The binder covered a patch of the YdhG-like domain-containing protein where a small sheet, rich in aromatic and polar side chains, met its surrounding loops. A 65-residue minibinder, it laid its second and third helices and their connecting loop across this surface.

Target sequence: MEPVKITYESIDDYITQAPLEIRKKLEAVRKVIHEAAPEAEEKISYQMPTFFLHGNLVHFAAFKKHIGFYPAPSGIEAFQEELAQYKGAKGSVQFPLDKPLPLDLISRIVKFRAAENREKAAAKAKK

Starting binder sequence: MSERERKRERVLAYLREVVEEEPSLQELFDWLDDPDLSNEMWDELAVRAEILMDRHERRKAARAQ

Here is the predicted structure of the unmutated complex.
Amino acid sequence: MEPVKITYESIDDYITQAPLEIRKKLEAVRKVIHEAAPEAEEKISYQMPTFFLHGNLVHFAAFKKHIGFYPAPSGIEAFQEELAQYKGAKGSVQFPLDKPLPLDLISRIVKFRAAENREKAAAKAKK
Amino acid sequence: MSERERKRERVLAYLREVVEEEPSLQELFDWLDDPDLSNEMWDELAVRAEILMDRHERRKAARAQ
Repeated sequence: MEPVKITYESIDDYITQAPLEIRKKLEAVRKVIHEAAPEAEEKISYQMPTFFLHGNLVHFAAFKKHIGFYPAPSGIEAFQEELAQYKGAKGSVQFPLDKPLPLDLISRIVKFRAAENREKAAAKAKK
Repeated sequence: MSERERKRERVLAYLREVVEEEPSLQELFDWLDDPDLSNEMWDELAVRAEILMDRHERRKAARAQ
């Protein structure tokens, strides 16, 4: 079935509309992000699952053959050696669906981004 | 210039204008503007961008009433 123009209200909504065979992988990504940043709020931005902690933290989405992960350029740069095996761009990386997801790496990237966001928020509070 | 390149130019030009009124879309523009973004990801993010640009135009038209 061709995807129709659908809008999403929540990460739950997004995942229930995803193809059945990839829902467990989407939930695994959601879970590891939540565990890495339990204070982050779930939302939808750009019609994608988004976690928010003092600003956008990370986004992710399912594509035909991969999950796209968007941890901001700083997240990509900080883990560039471990991310070199994946296709990527300045602010994004692709995790193939036909291989195990690197959940430990995702966790470490999210913890890094959460620390960045907390530090920036603390700096603004002191000015 | 290829059809892909023409579409890319149209989408980026319009999204740039929309971002001036909706700065929350800046991140989406930055992803689409990156020449290293794969064609598959570009195509999928462009669909999201078109949805959001349509939504922006409808809100803008409603305010003009």

All structures here were modelled, so every binding effect is a prediction and not a measurement.

At the start, the binder's Leu25, Leu28 and Leu52 gathered around target Tyr46, while its Trp31, Met41 and Leu45 met target Tyr70. Each step made one or more swaps in the parent sequence, meaning the best design so far.

## Step 1: The third helix

Swapping methionine 41 to histidine, leucine 45 to valine and isoleucine 51 to valine brought a large predicted loss. Met41 had rested against target Tyr70 and Gln94, Leu45 against target Met48 and Tyr70, and Ile51 against target Lys5. Shorter or more polar side chains may have covered this surface poorly, but the variant could not be placed reliably on the target.

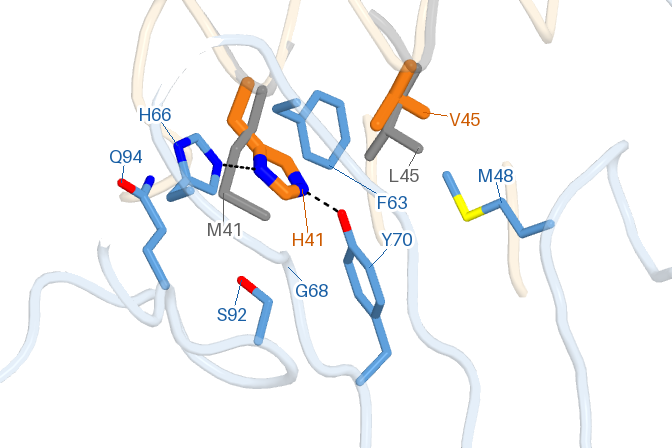
Methionine 41 to histidine and leucine 45 to valine near target Met48, Tyr70 and Gln94, with old side chains gray, new ones orange and target residues blue. These views use one predicted model apiece and draw its polar contacts as dashes; the discussion ignores those that don't recur across predictions.

## Step 2: The second helix

With serine 24 to threonine and tryptophan 31 to phenylalanine, the design ranked lower. Thr24 kept the hydrogen bond to target Tyr46, which came from the binder's backbone. Trp31 had spanned target Tyr46, Met48, His59 and Tyr70, whereas the smaller phenylalanine reached only Tyr70. Neither swap was tested alone, so the cause remained uncertain.

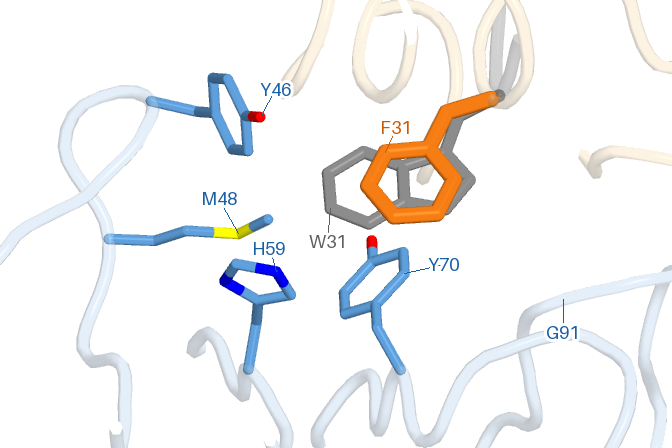
Tryptophan 31 to phenylalanine beside target Tyr46, Met48, His59 and Tyr70.

## Step 3: Positions 24 and 48

Serine 24 to tryptophan, paired with arginine 48 to histidine, ranked worse. Trp24 lost the backbone hydrogen bond and only grazed target Tyr46. The long Arg48 had lain along target Tyr46, Gln47 and Met48; histidine kept Gln47 and hydrogen-bonded to the Tyr46 backbone. That new bond apparently did not offset the losses.

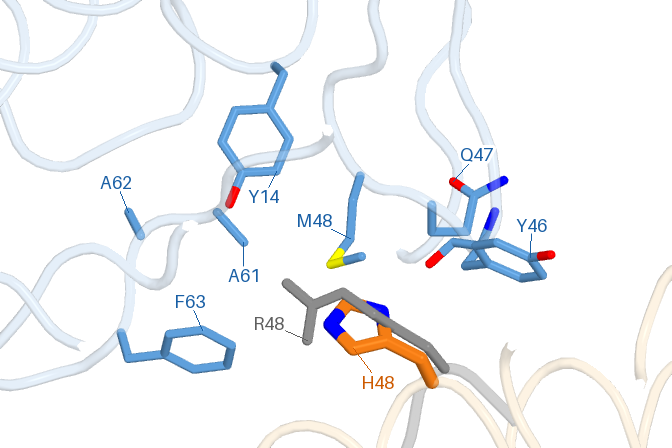
Arginine 48 to histidine beside target Tyr46, Gln47 and Met48.

## Step 4: Positions 31 and 47

Changing tryptophan 31 to leucine and valine 47 to glutamate was predicted to boost binding, and this became the parent sequence. Leu31 gave up target Tyr46, Met48 and His59, kept Tyr70 and added Gly91. Binder position 47 had no lasting target contact before or after. A branched leucine may have fitted beside the target's glycine better than an aromatic ring did, despite touching less of the surface.

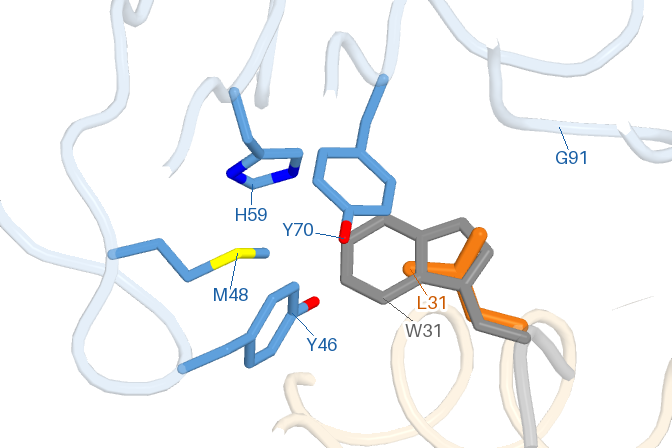
Tryptophan 31 to leucine near target Tyr46, Tyr70 and Gly91.

## Step 5: The loop and position 44

Together, aspartate 36 to serine, leucine 37 to glutamine and glutamate 44 to aspartate ranked higher and were carried forward. Leu37 had only brushed target Ala89 and Ser92, while Gln37 settled against Ala89 and hydrogen-bonded to Ser92. Ser36 loosened the contact Asp36 had made with target Ala89, and Asp44 stayed on target Phe63. Pairing an amide with a serine hydroxyl plausibly helped, though the gain belonged to the group.

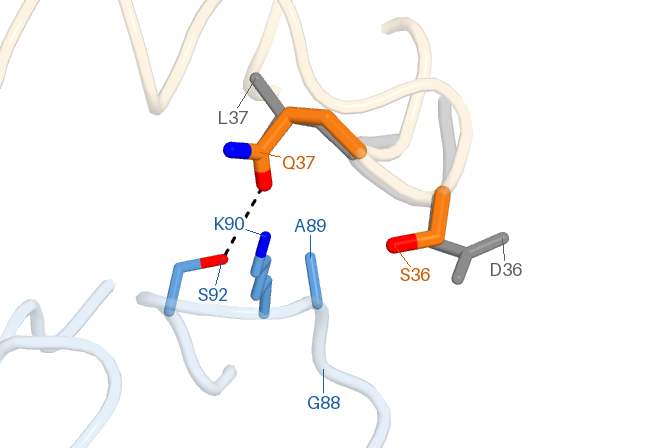
Aspartate 36 to serine and leucine 37 to glutamine near target Ala89 and Ser92.

## Step 6: Position 28

On its own, leucine 28 to tyrosine ranked far below the parent sequence. Leu28 had leaned on the ring of target Tyr46, and the variant had no dependable bound arrangement. The space there was probably too tight for a rigid ring bearing a hydroxyl.

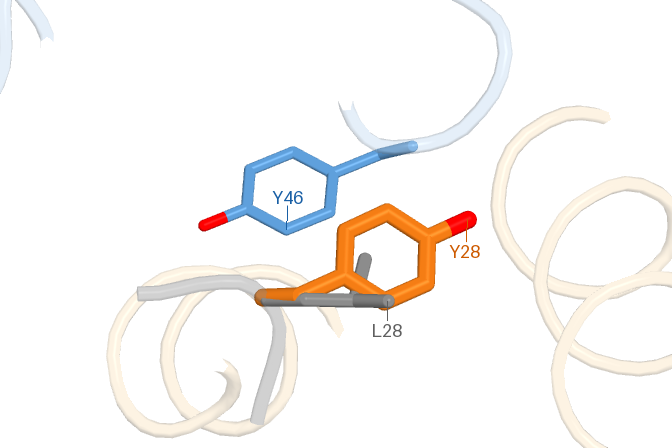
Leucine 28 to tyrosine beside target Tyr46.

## Step 7: The first helix

Tyrosine 14 to arginine gave a predicted gain and joined the parent sequence. Neither side chain touched the target consistently, and elsewhere binder Ile51 lost its contact with target Gln47, so the contacts did not explain the result. Arginine suits exposed helices, which might have benefited the binder's own fold.

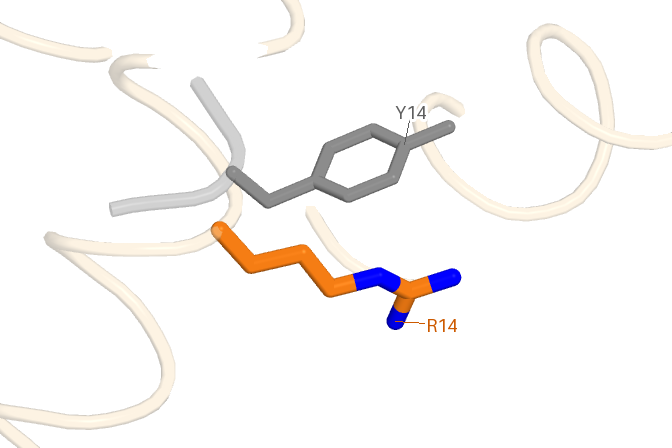
Tyrosine 14 to arginine, with no target residue close enough to draw.

## Step 8: Positions 24, 28 and 45

Combining serine 24 to leucine, leucine 28 to methionine and leucine 45 to tyrosine was predicted to diminish binding sharply. Ser24 and Leu28 had engaged target Tyr46, and Leu45 target Tyr70. No trustworthy placement emerged for the variant. Crowding around these tyrosines was one possibility, but no single swap could be blamed.

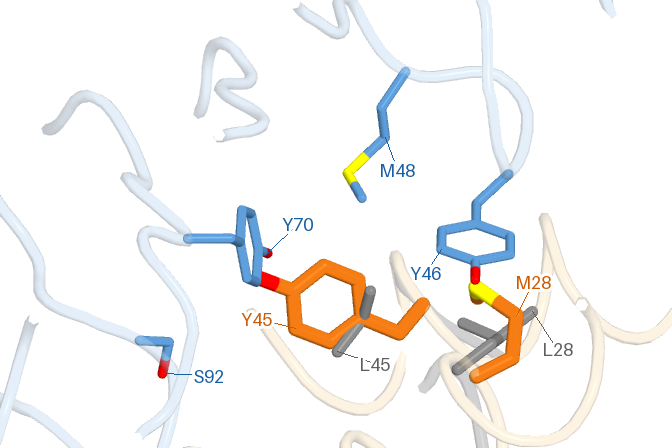
Leucine 45 to tyrosine and leucine 28 to methionine, overlaid on the parent's pose near target Tyr46 and Tyr70.

## Step 9: Positions 41 and 44

The variant with methionine 41 to leucine and aspartate 44 to leucine ranked far worse. Met41 had fitted among target Phe63, Tyr70 and Gln94, with Asp44 also on Phe63. The binder now shifted, leaving Leu41 on target Gln47 and Leu44 skimming target Ile6, while its Ser24 and Leu25 let go of target Tyr46. Methionine's flexibility, aspartate's charge or both may have helped set the original alignment.

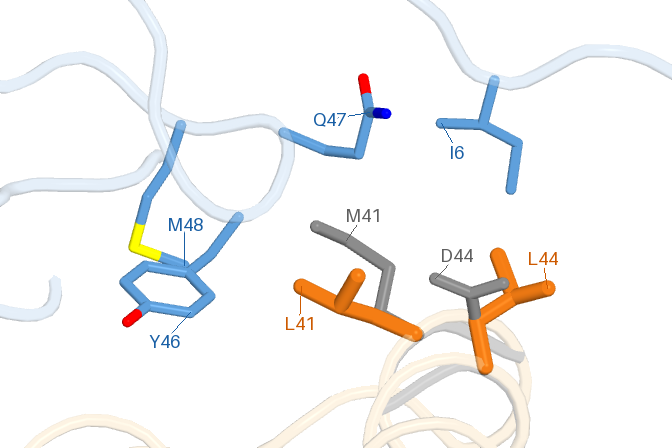
Methionine 41 to leucine and aspartate 44 to leucine near target Ile6 and Gln47, with the parent overlaid on the variant's pose.

## Step 10: Positions 31 and 41

Leucine 31 to tryptophan with methionine 41 to glutamate ranked about level, and the parent sequence stayed. Trp31 regained its broad starting contacts. Glu41 still lay against target Phe63 and Gln94 and added hydrogen bonds to His66, Tyr70 and Gln94, while binder Leu45 left Tyr70. The cost of stripping water from a carboxylate may have cancelled those bonds, or the two swaps may have offset each other.

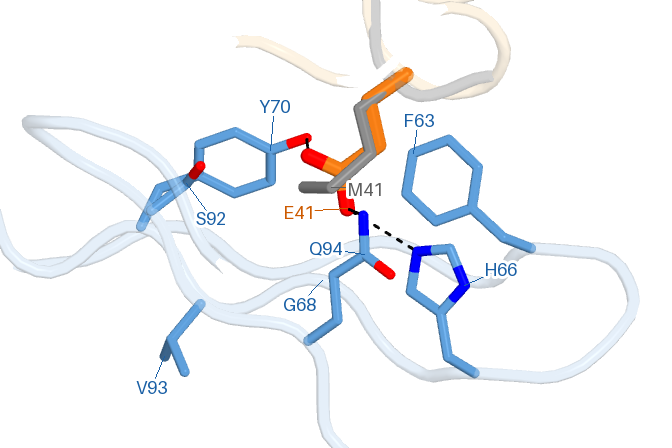
Methionine 41 to glutamate among target Phe63, His66, Tyr70 and Gln94.

## Step 11: Positions 40 and 48

Glutamate 40 to arginine plus arginine 48 to methionine produced a large predicted loss. The binder sat differently: where Glu40 had touched target Phe63, Arg40 lay against target Lys87, Gly88 and Gln94, probably repelled by the lysine's like charge. Binder Met48 met target Gln47, Met48 and Phe63, but lacked arginine's hydrogen bond to the Gln47 backbone.

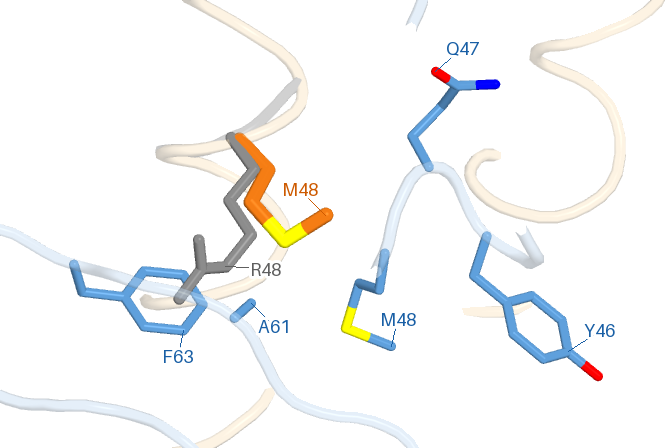
Arginine 48 to methionine near target Gln47, Met48 and Phe63, with the parent overlaid on the variant's pose.

## Step 12: Positions 36, 37 and 44

Returning serine 36 to aspartate, glutamine 37 to leucine and aspartate 44 to glutamate ranked far lower. This undid step 5 and removed Gln37's hydrogen bond to target Ser92. Binder Arg48 also lost target Met48 and moved its hydrogen bond from the backbone of target Gln47 to that of Ile6. Binder Glu40 regained a bond to the target's Lys64 backbone, evidently without compensating. The reversal supported the trio's value but singled out no member.

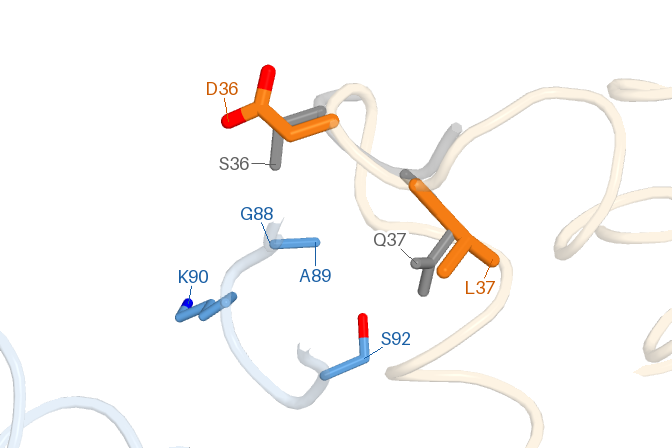
Serine 36 to aspartate and glutamine 37 to leucine near target Ala89 and Ser92.

## Step 13: Two acidic residues

Aspartate 34 to serine and glutamate 40 to methionine were together predicted to diminish binding greatly. Asp34, in the binder's loop, had hydrogen-bonded to the backbone of target Lys90, and Glu40 had rested on target Phe63. The variant's position was uncertain. Removing two negative charges may have weakened attraction to this lysine-fringed surface.

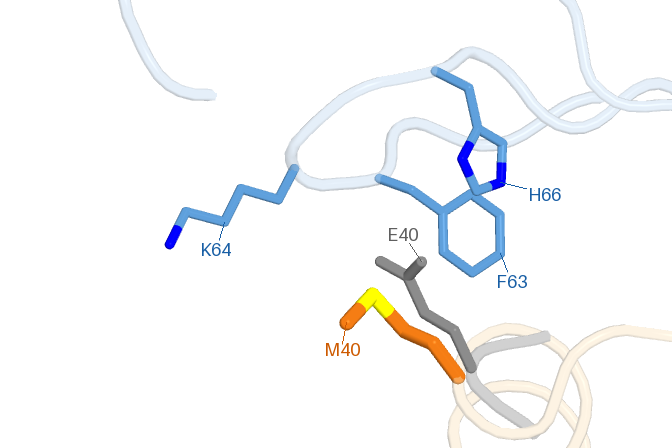
Glutamate 40 to methionine, overlaid on the parent's pose near target Phe63, Lys64 and His66.

## Step 14: Position 40

As a single swap, glutamate 40 to leucine ranked far worse. No reliable complex emerged, although leucine should in principle suit a ring like target Phe63. Glutamate's charge therefore probably mattered, perhaps through nearby target Lys64, even though the parent sequence had no hydrogen bond there. This reading also fitted the losses with arginine and methionine at this position.

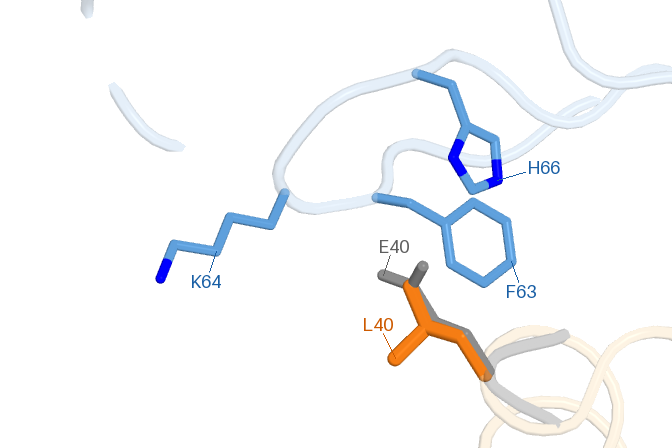
Glutamate 40 to leucine, overlaid on the parent's pose near target Phe63, Lys64 and His66.

## Step 15: Position 28 revisited

Leucine 28 to isoleucine left the ranking essentially unchanged and was not kept. Isoleucine lay against target Tyr46 as leucine had, and binder Glu27 gained packing against target His59. Set beside the tyrosine result, this suggested that size and nonpolar character mattered more here than exact branching.

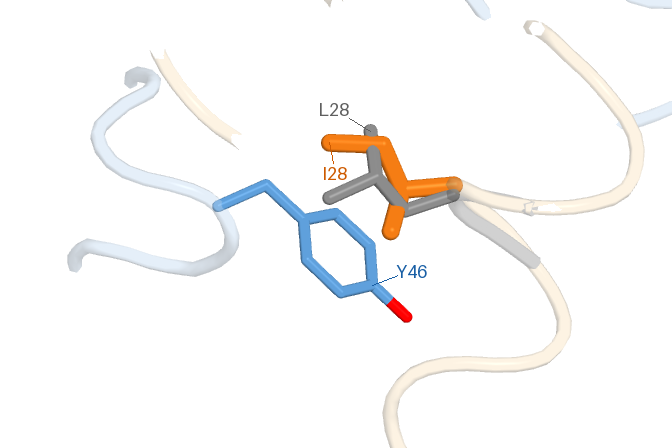
Leucine 28 to isoleucine beside target Tyr46.

## Step 16: Position 47

Reverting glutamate 47 to valine ranked about the same, so the parent sequence kept glutamate. Glu47 had only glanced off target Lys5, and valine made no persistent contact. This pointed to Leu31 as the likelier source of the gain in step 4, although the surrounding sequence had since changed.

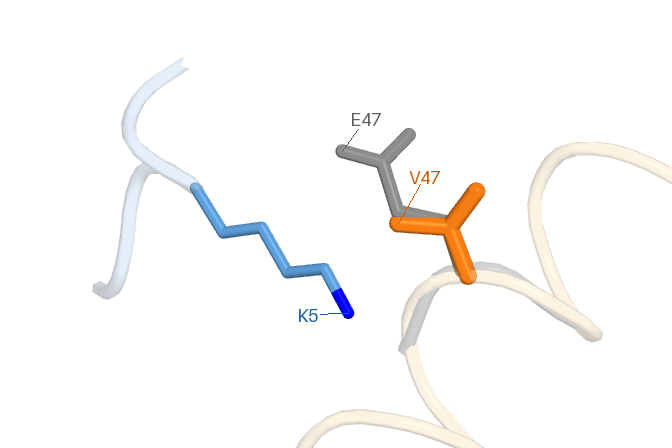
Glutamate 47 to valine near target Lys5.

## The resulting design

The best design came from step 7 and ranked far higher than the start, with a confidently predicted interface. It carried tyrosine 14 to arginine, tryptophan 31 to leucine, aspartate 36 to serine, leucine 37 to glutamine, glutamate 44 to aspartate and valine 47 to glutamate.

Final binder sequence: MSERERKRERVLARLREVVEEEPSLQELFDLLDDPSQSNEMWDDLAERAEILMDRHERRKAARAQ

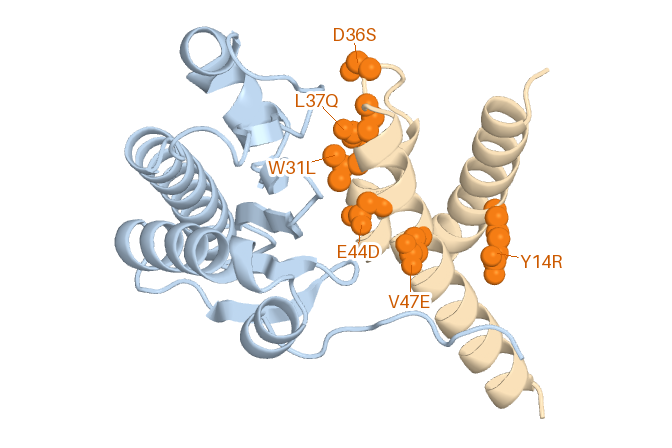
The whole final complex, with the target pale blue, the binder pale orange and side chains that differ from the start as orange spheres.

## What this target wanted

The predictions favored medium-sized nonpolar side chains around the target's tyrosines: binder Leu25, Leu52 and leucine or isoleucine at 28 against Tyr46, and binder Leu31, Met41 and Leu45 against Tyr70. Glutamate at 41 was tolerated alongside Trp31.

Around that core, they favored polar partners. In the best model, binder Ser24 bonded through its backbone to target Tyr46, Glu27 to target Asn56 and His59, Asp34 to target Lys90, Gln37 to target Ser92, Ser38 to target Gln94 and Arg48 to target Gln47. They also favored an acidic Glu40 beside target Phe63, the binder's Ser36, Gln37 and Asp44 as a set, and its Arg14 away from the interface.

The clearest things to avoid were tyrosine at binder position 28 and leucine in place of Glu40. Combined swaps also argued, less specifically, against bulk at 24, valine or tyrosine at 45, leucines at both 41 and 44, and giving up Asp34 or Arg48.